# Fitting a nanobody to a bacterial antibiotic biosynthesis monooxygenase

How can a binder cover a greasy surface while satisfying the polar groups scattered through it? This site on a bacterial antibiotic biosynthesis monooxygenase posed that problem: its helices, strands and loop mixed hydrophobic side chains with charged residues and accessible backbone. Every complex described here was computed, and every outcome is a prediction rather than a measurement.

Target sequence: MSEQKVDVVAHLNAKPGCEDQLRRVLESFVGPTRQEDGCIRYDLFVDLDHPNRFTFIEEWASRNALEKHGQSAHIQEGRKHFPDLLGDPAWVQVAVRIL

Starting nanobody: QVQLQESGGGLVQAGGSLRLSCAASGQTLSVTGMGWFRQAPGKEREFVALINLYFDLPYYADSVQGRFTISRDNAETTVYLQMNSLKPEDTAVYYCAAFSGKGLGEPSGVSYWGQGTQVTVSS

Structure prediction before any mutation:
Amino acid sequence: MSEQKVDVVAHLNAKPGCEDQLRRVLESFVGPTRQEDGCIRYDLFVDLDHPNRFTFIEEWASRNALEKHGQSAHIQEGRKHFPDLLGDPAWVQVAVRIL
Amino acid sequence: QVQLQESGGGLVQAGGSLRLSCAASGQTLSVTGMGWFRQAPGKEREFVALINLYFDLPYYADSVQGRFTISRDNAETTVYLQMNSLKPEDTAVYYCAAFSGKGLGEPSGVSYWGQGTQVTVSS
């Protein structure tokens, strides 16, 4: 019938001293990502108590839209900075809404 | 369901190299991380390496940093562990692990395990 929507929660933590640099890279994803076909939601958050902890909350119209997002030029370019900026392993969950 | 198939284990002299591979099959979209744990006799499983498949980012345990390299095949959900400068203390059963959520890098966070492959490093 219709393609199944998917939701993503992604957590990224900056190394000590890299909080501002990581924030700028992550912010640069938001505008271009929101223009991608199939992007329903793409919001960036910082933890209430920990300024080095960032979260994306995303919604995509289909699995294919999410896959194309991961291969987009702006994401590929921004990821080049992550080895220097991330301290802890990034944590990602891909899910479907049930309520 | 996701199935993991390891290969590449074996016997090697200290200072040598091995390359492990792990292929994931089944419903792999939800697999957002893959990696390796190891278990020596009488010890708990310990983290070795993982790669975040969403961000294409590798992470390593301190004991293997600079000696081991994890990589992935972009066309398939397959990860490799290149193990260089092997030491007798690297002897263990190596388990491929797949992650679908939180707990990345922790045994309790693993959603799917492989059957394990033996790596033995002789002195």
């Amino acid at each position: 019938m219709s393609e199944q929507k998917v939701d993503v929660v992604a957590h990224l933590n900056a190394k000590p001293g890299c909080e501002d640099q990581l924030r700028r890279v992550l912010e640069s994803f938001v505008g271009p990502t929101r223009q991608e076909d199939g992007c329903i939601r793409y919001d960036l958050f910082v933890d209430l108590d920990h300024p080095n902890r960032f979260t994306f909350i995303e919604e995509w119209a289909s699995r294919n839209a999410l896959e194309k997002h991961g291969q987009s030029a702006h994401i590929q370019e921004g990821r080049k900075h992550f080895p220097d900026l991330l301290g802890d392993p990034a944590w990602v969950q891909v899910a479907v809404r049930i309520l | 369901q996701v199935q993991l198939q390891e290969s590449g284990g074996g016997l090697v002299q200290a200072g040598g190299s091995l390359r492990l591979s792990c292929a994931a099959s089944g419903q792999t979209l939800s697999v957002t991380g893959m990696g390796w744990f190891r278990q020596a006799p009488g010890k708990e499983r310990e983290f070795v390496a993982l790669i975040n498949l969403y961000f294409d980012l590798p992470y390593y345990a301190d004991s293997v940093q600079g000696r081991f390299t994890i990589s992935r095949d972009n066309a398939e959900t397959t990860v490799y562990l290149q193990m260089n400068s092997l030491k007798p203390e690297d002897t263990a059963v190596y388990y491929c692990a797949a992650f679908s959520g939180k707990g990345l890098g922790e045994p309790s966070g693993v959603s799917y395990w492989g059957q394990g492959t033996q790596v033995t490093v002789s002195s």

Numbering runs sequentially along each chain, not by an antibody scheme.

The starting design, which served as the first lead, used all three binding loops. CDR1 contributed Leu29 and Thr32, CDR2 contributed Asn52, Tyr54, Phe55, Leu57 and Tyr59, and CDR3 contributed Lys102.

## 1. Binder positions 29 and 54

Serine in place of Leu29, with phenylalanine in place of Tyr54, seemed to leave predicted affinity lower. Leu29 had rested against target Arg63, while Tyr54 had hydrogen-bonded to target Glu58. The mutant could not be placed reliably, so its contacts were unknown, but serine offers little packing surface and phenylalanine lacks tyrosine's hydroxyl. The starting design remained the current lead.

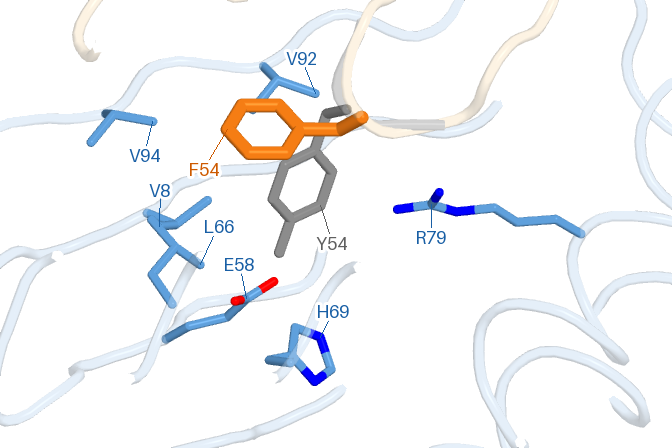
Phenylalanine in place of Tyr54, laid onto the earlier pose near target Glu58, Leu66 and Val92, with the old side chain gray, the new one orange and target residues blue. The close-ups each come from a single predicted structure, whose polar contacts are dashed; a bond that most other predictions lack is treated as absent in the text.

## 2. Binder positions 55 and 102

Introduced together, tryptophan in place of Phe55 and glycine in place of Lys102 were a predicted improvement for binding. Trp55 kept phenylalanine's contacts with target Leu12 and Phe82, gave up Ala10, Ala90 and Val92, and reached target Phe29, while its backbone bonded to target Arg79. Gly102 traded lysine's packing against target Trp91 for a backbone hydrogen bond.

Nearby, binder Asp56 gained a salt bridge to target Arg79, binder Tyr54 lost its backbone bond to that arginine, and binder Asn52 switched its bond from target Ala90 to Pro89. Neither replacement could be credited alone, and both entered the current lead.

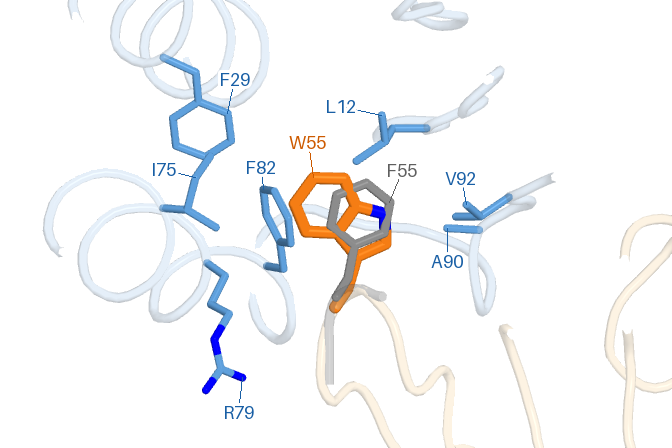
Tryptophan in place of Phe55, among target Leu12, Phe29, Arg79 and Phe82.

## 3. Binder positions 102 and 104

With arginine in place of Gly102 and glycine in place of Leu104, recognition of the target was expected to deteriorate. Gly102 had bonded to target Trp91, and Leu104 had lain against target Pro89. No dependable arrangement emerged; removing leucine's side chain plausibly uncovered the proline, and arginine may have shifted the loop.

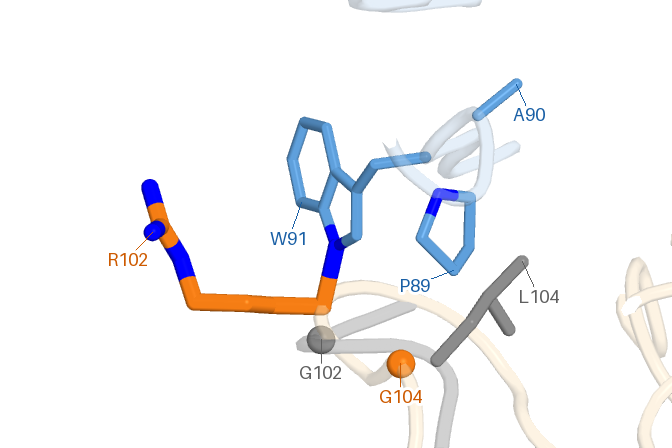
Glycine in place of Leu104 and arginine in place of Gly102, beside target Pro89 and Trp91.

## 4. Binder positions 32 and 102

Per the model, binding with valine in place of Thr32 and serine in place of Gly102 fell far below that of the current lead. Thr32 had both touched target Val92 and hydrogen-bonded to its backbone. Valine has threonine's shape without its hydroxyl, which suggested a lost bond. However, the mutant's position was uncertain, and serine might also have disturbed the bond to target Trp91.

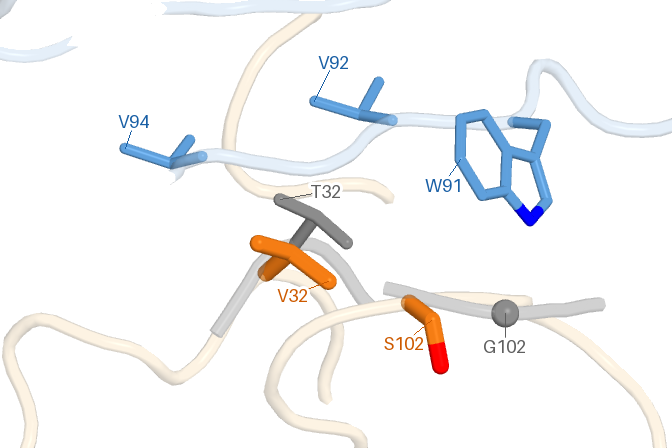
Valine in place of Thr32 and serine in place of Gly102, near target Trp91 and Val92.

## 5. Binder positions 54 and 59

Histidine in place of Tyr54, with valine in place of Tyr59, appeared to leave computed affinity much lower. The tyrosines had respectively bonded to target Glu58 and covered target Pro89. Both newcomers were shorter and may have fallen short of those partners, though no trustworthy complex was available to check.

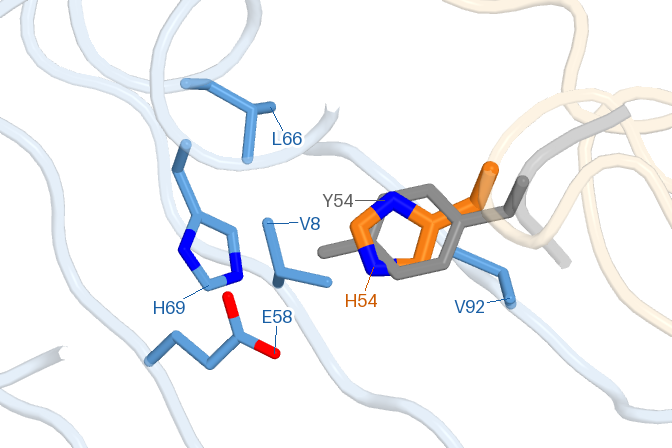
Histidine in place of Tyr54, near target Glu58, His69 and Val92.

## 6. Binder positions 32 and 57

In this binder, asparagine in place of Thr32 and arginine in place of Leu57 were a severe predicted setback, leaving the binding geometry unresolved. Leu57 had occupied a hydrophobic patch of target Phe82, Pro83, Leu86 and Pro89, probably a poor home for a charge. Asparagine, although polar, may not have reproduced threonine's bond to target Val92.

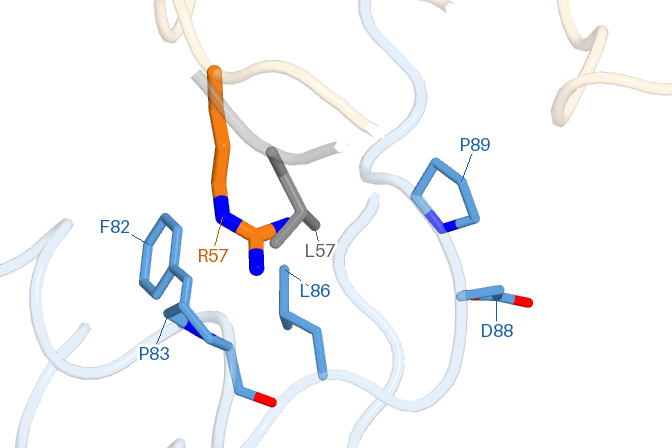
Arginine in place of Leu57, by target Phe82, Pro83, Leu86 and Pro89.

## 7. Binder positions 52 and 102

Given phenylalanine in place of Asn52 and arginine in place of Gly102, recognition was predicted to deteriorate sharply. Asn52 had hydrogen-bonded to the backbone of target Pro89, which a phenyl ring cannot do. Arginine again displaced the glycine bonded to target Trp91. Without a credible model of the complex, the two effects could not be told apart.

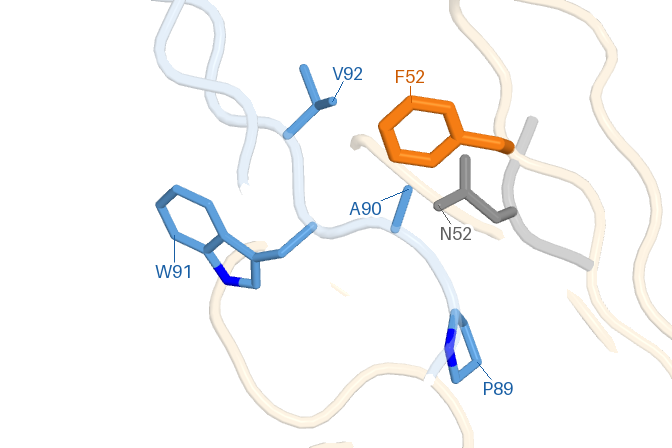
Phenylalanine in place of Asn52, alongside target Pro89 through Val92.

## 8. Binder positions 54 and 102

Modelled binding with arginine in place of Tyr54 and asparagine in place of Gly102 moved neither up nor down appreciably. Arg54 still touched target Val92, turned the hydrogen bond with target Glu58 into a salt bridge, and added a bond to target His69. Asn102 lost glycine's backbone bond and only grazed target Trp91.

Binder Asn52 returned to target Ala90, and binder Trp55 exchanged target Phe29 for packing against Arg79 and Ala90. A gain at one position may have cancelled a loss at the other. The current lead stayed unchanged.

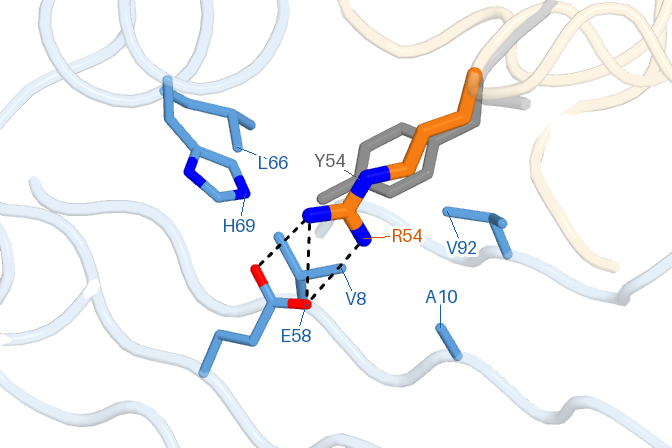
Arginine in place of Tyr54, with target Glu58, His69 and Val92.

## 9. Binder positions 59 and 103

It seemed that asparagine in place of Tyr59 and glutamate in place of Gly103 left predicted affinity lower. Tyr59 had leaned on target Pro89, whereas Gly103 had scarcely met target Trp91. Aromatic rings pack well against proline, so losing the ring was a reasonable suspect, although the new contacts could not be established.

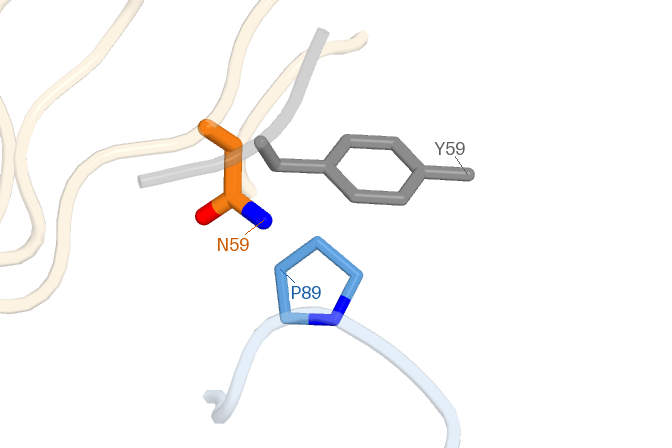
Asparagine in place of Tyr59, next to target Pro89.

## 10. Binder positions 56 and 102

Introduced into the current lead, lysine in place of Asp56 and valine in place of Gly102 were a major setback for computed binding. No settled complex resulted. Asp56 had paired with target Arg79, so lysine probably turned attraction into repulsion. Branched valine may also have restricted the backbone that had bonded to target Trp91.

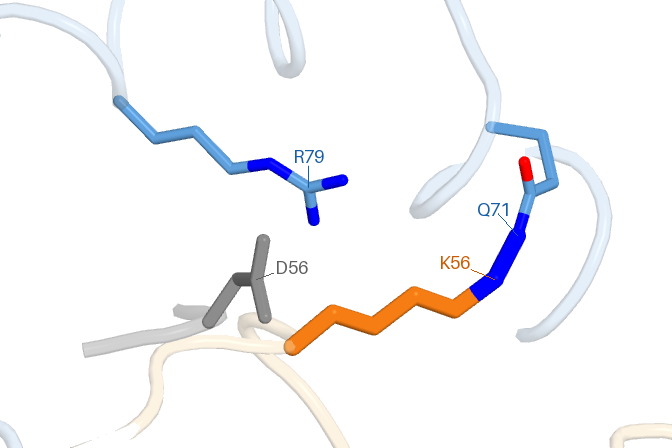
Lysine in place of Asp56, near target Gln71 and Arg79.

## 11. Binder positions 50 and 101

With threonine in place of Leu50 and serine in place of Gly101, recognition was expected to worsen. Leu50 had only brushed target Pro89, and Gly101 had skimmed target Trp91, Val92 and Gln93. These faint contacts did not explain the result, and the mutant's placement was unclear.

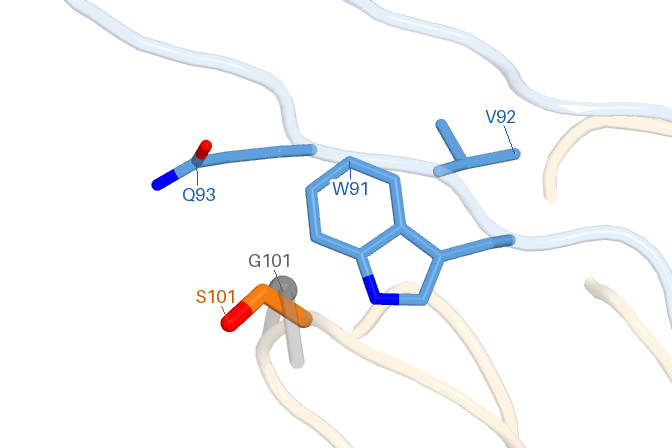
Serine in place of Gly101, beside target Trp91, Val92 and Gln93.

## 12. Binder positions 54 and 101

According to the model, tryptophan in place of Tyr54 and leucine in place of Gly101 moved binding steeply downward. Tryptophan removed the hydroxyl suited to target Glu58, and leucine added bulk close to the target strand around Val92. Crowding was possible at either site, but no reliable structure showed it.

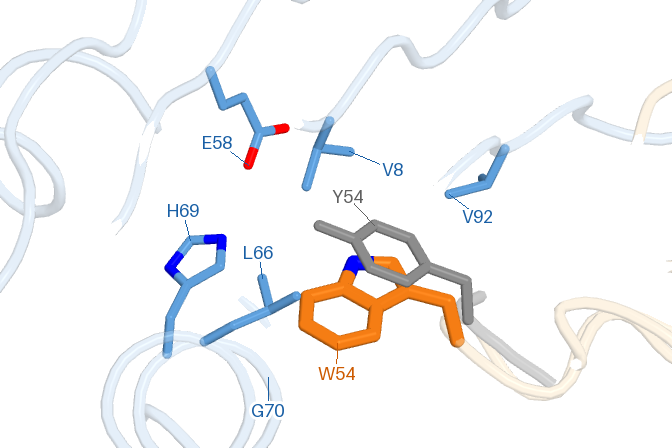
Tryptophan in place of Tyr54, among target Glu58, Leu66, His69 and Val92.

## 13. Binder positions 102 and 105

Serine in place of Gly102 and isoleucine in place of Gly105 appeared to lower modelled affinity, with no convincing fit to the target. Gly102 had bonded to target Trp91, while Gly105 had made no lasting contact. Because glycine permits backbone angles that other residues resist, either replacement might have reshaped CDR3.

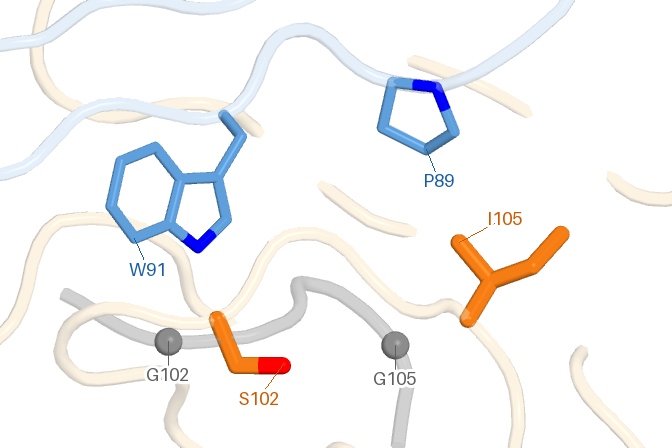
Serine in place of Gly102 and isoleucine in place of Gly105, near target Pro89 and Trp91.

## 14. Binder positions 29 and 54

Placed in this binder, phenylalanine in place of Leu29 and arginine in place of Tyr54 were a predicted improvement. Leucine had touched only target Arg63; the larger ring also reached target Leu66, Glu67 and Val94. Arg54 again formed a salt bridge with target Glu58 and bonded to target His69. Binder Trp55 left the target's Phe29 and settled against its Arg79, Ala90 and Val92.

Arg54 had also appeared in the neutral eighth mutant, so the difference could have reflected the new ring, the retained Gly102, or both. This mutant became the current lead.

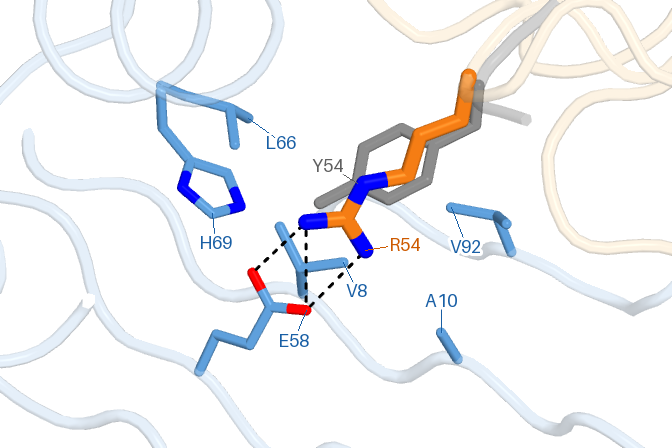
Arginine in place of Tyr54, surrounded by target Val8, Glu58, His69 and Val92.

## 15. Binder positions 29 and 50

With aspartate in place of Phe29 and valine in place of Leu50, recognition was predicted to deteriorate greatly. The ring had spanned target Arg63, Leu66, Glu67 and Val94, and Leu50 had by now packed against target Pro89. The mutant's contacts were indeterminate, but both replacements shed hydrophobic surface. Any attraction between aspartate and target Arg63 was apparently insufficient, perhaps offset by nearby Glu67.

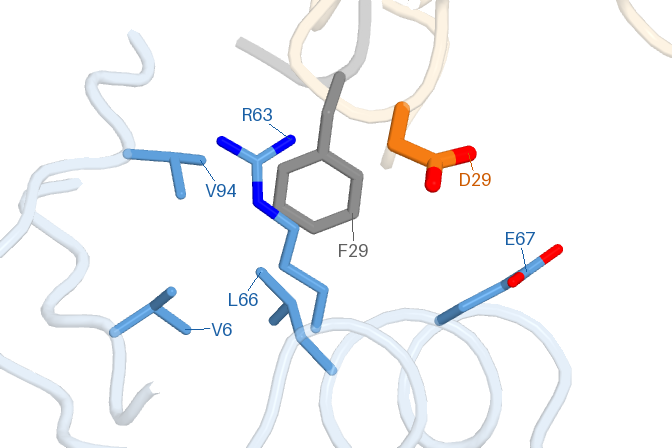
Aspartate in place of binder Phe29, near target Arg63, Leu66, Glu67 and Val94.

## 16. Binder positions 33 and 103

Per the model, binding with asparagine in place of Gly33 and arginine in place of Gly103 rose far above that of the current lead. Gly33 had lacked a stable contact, whereas Asn33 hydrogen-bonded to the backbone of target Ala90. Arg103 lost glycine's faint touch on target Trp91 and found no steady partner. Bonds from binder Asn52 to target Pro89 and from binder Arg54 to target His69 also disappeared.

The new bond was a plausible contributor, but the contacts did not fully explain so large a gain. Both replacements were kept.

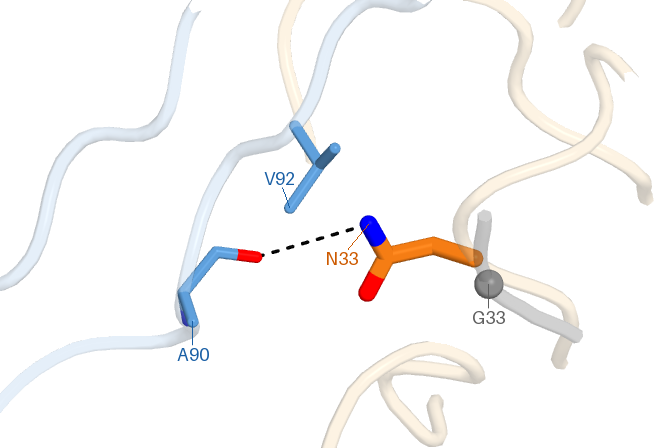
Asparagine in place of Gly33, beside target Ala90 and Val92.

## What this target wants from a binder

The sixteenth mutant was the best design overall, with a confidently modelled interface and far better predicted binding than the start. It carried Phe29, Asn33, Arg54, Trp55, Gly102 and Arg103.

Final sequence: QVQLQESGGGLVQAGGSLRLSCAASGQTFSVTNMGWFRQAPGKEREFVALINLRWDLPYYADSVQGRFTISRDNAETTVYLQMNSLKPEDTAVYYCAAFSGGRLGEPSGVSYWGQGTQVTVSS

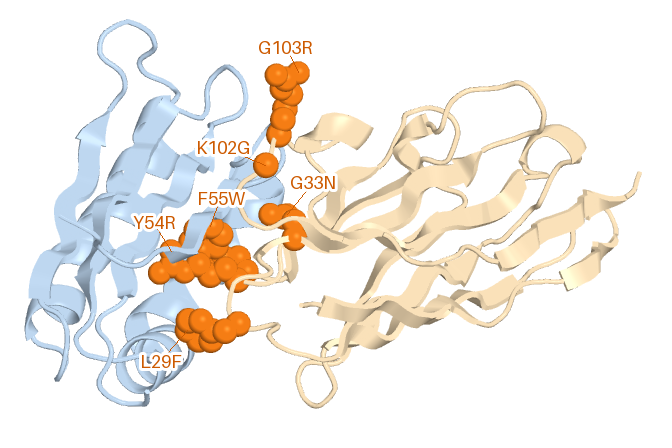
The final complex, with the target pale blue, the binder pale orange and side chains that differ from the start as orange spheres.

The predictions favored hydrogen bonds along target Ala90 to Val92. Small polar side chains at binder Thr32, Asn33 and Asn52 engaged that backbone, while the backbones of binder Gly101 and Gly102 bonded to target Trp91.

Around these bonds they favored hydrophobic cover: an aromatic ring at binder position 29 against target Leu66 and Val94, tryptophan at 55 and leucine at 57 against target Phe82, and binder Leu50, Tyr59 and Leu104 around target Pro89. Charges were matched, with binder Arg54 facing target Glu58 and binder Asp56 facing target Arg79.

The predictions disfavored mutants that put charge at binder positions 29 or 57, reversed it at 56, shrank 59 or 104, or replaced Thr32, Asn52 or Gly101. At 54, mutants with phenylalanine, histidine or tryptophan all fared worse, and no mutant replacing Gly102 improved. Because every replacement came with a partner, these preferences remained inferences about individual positions.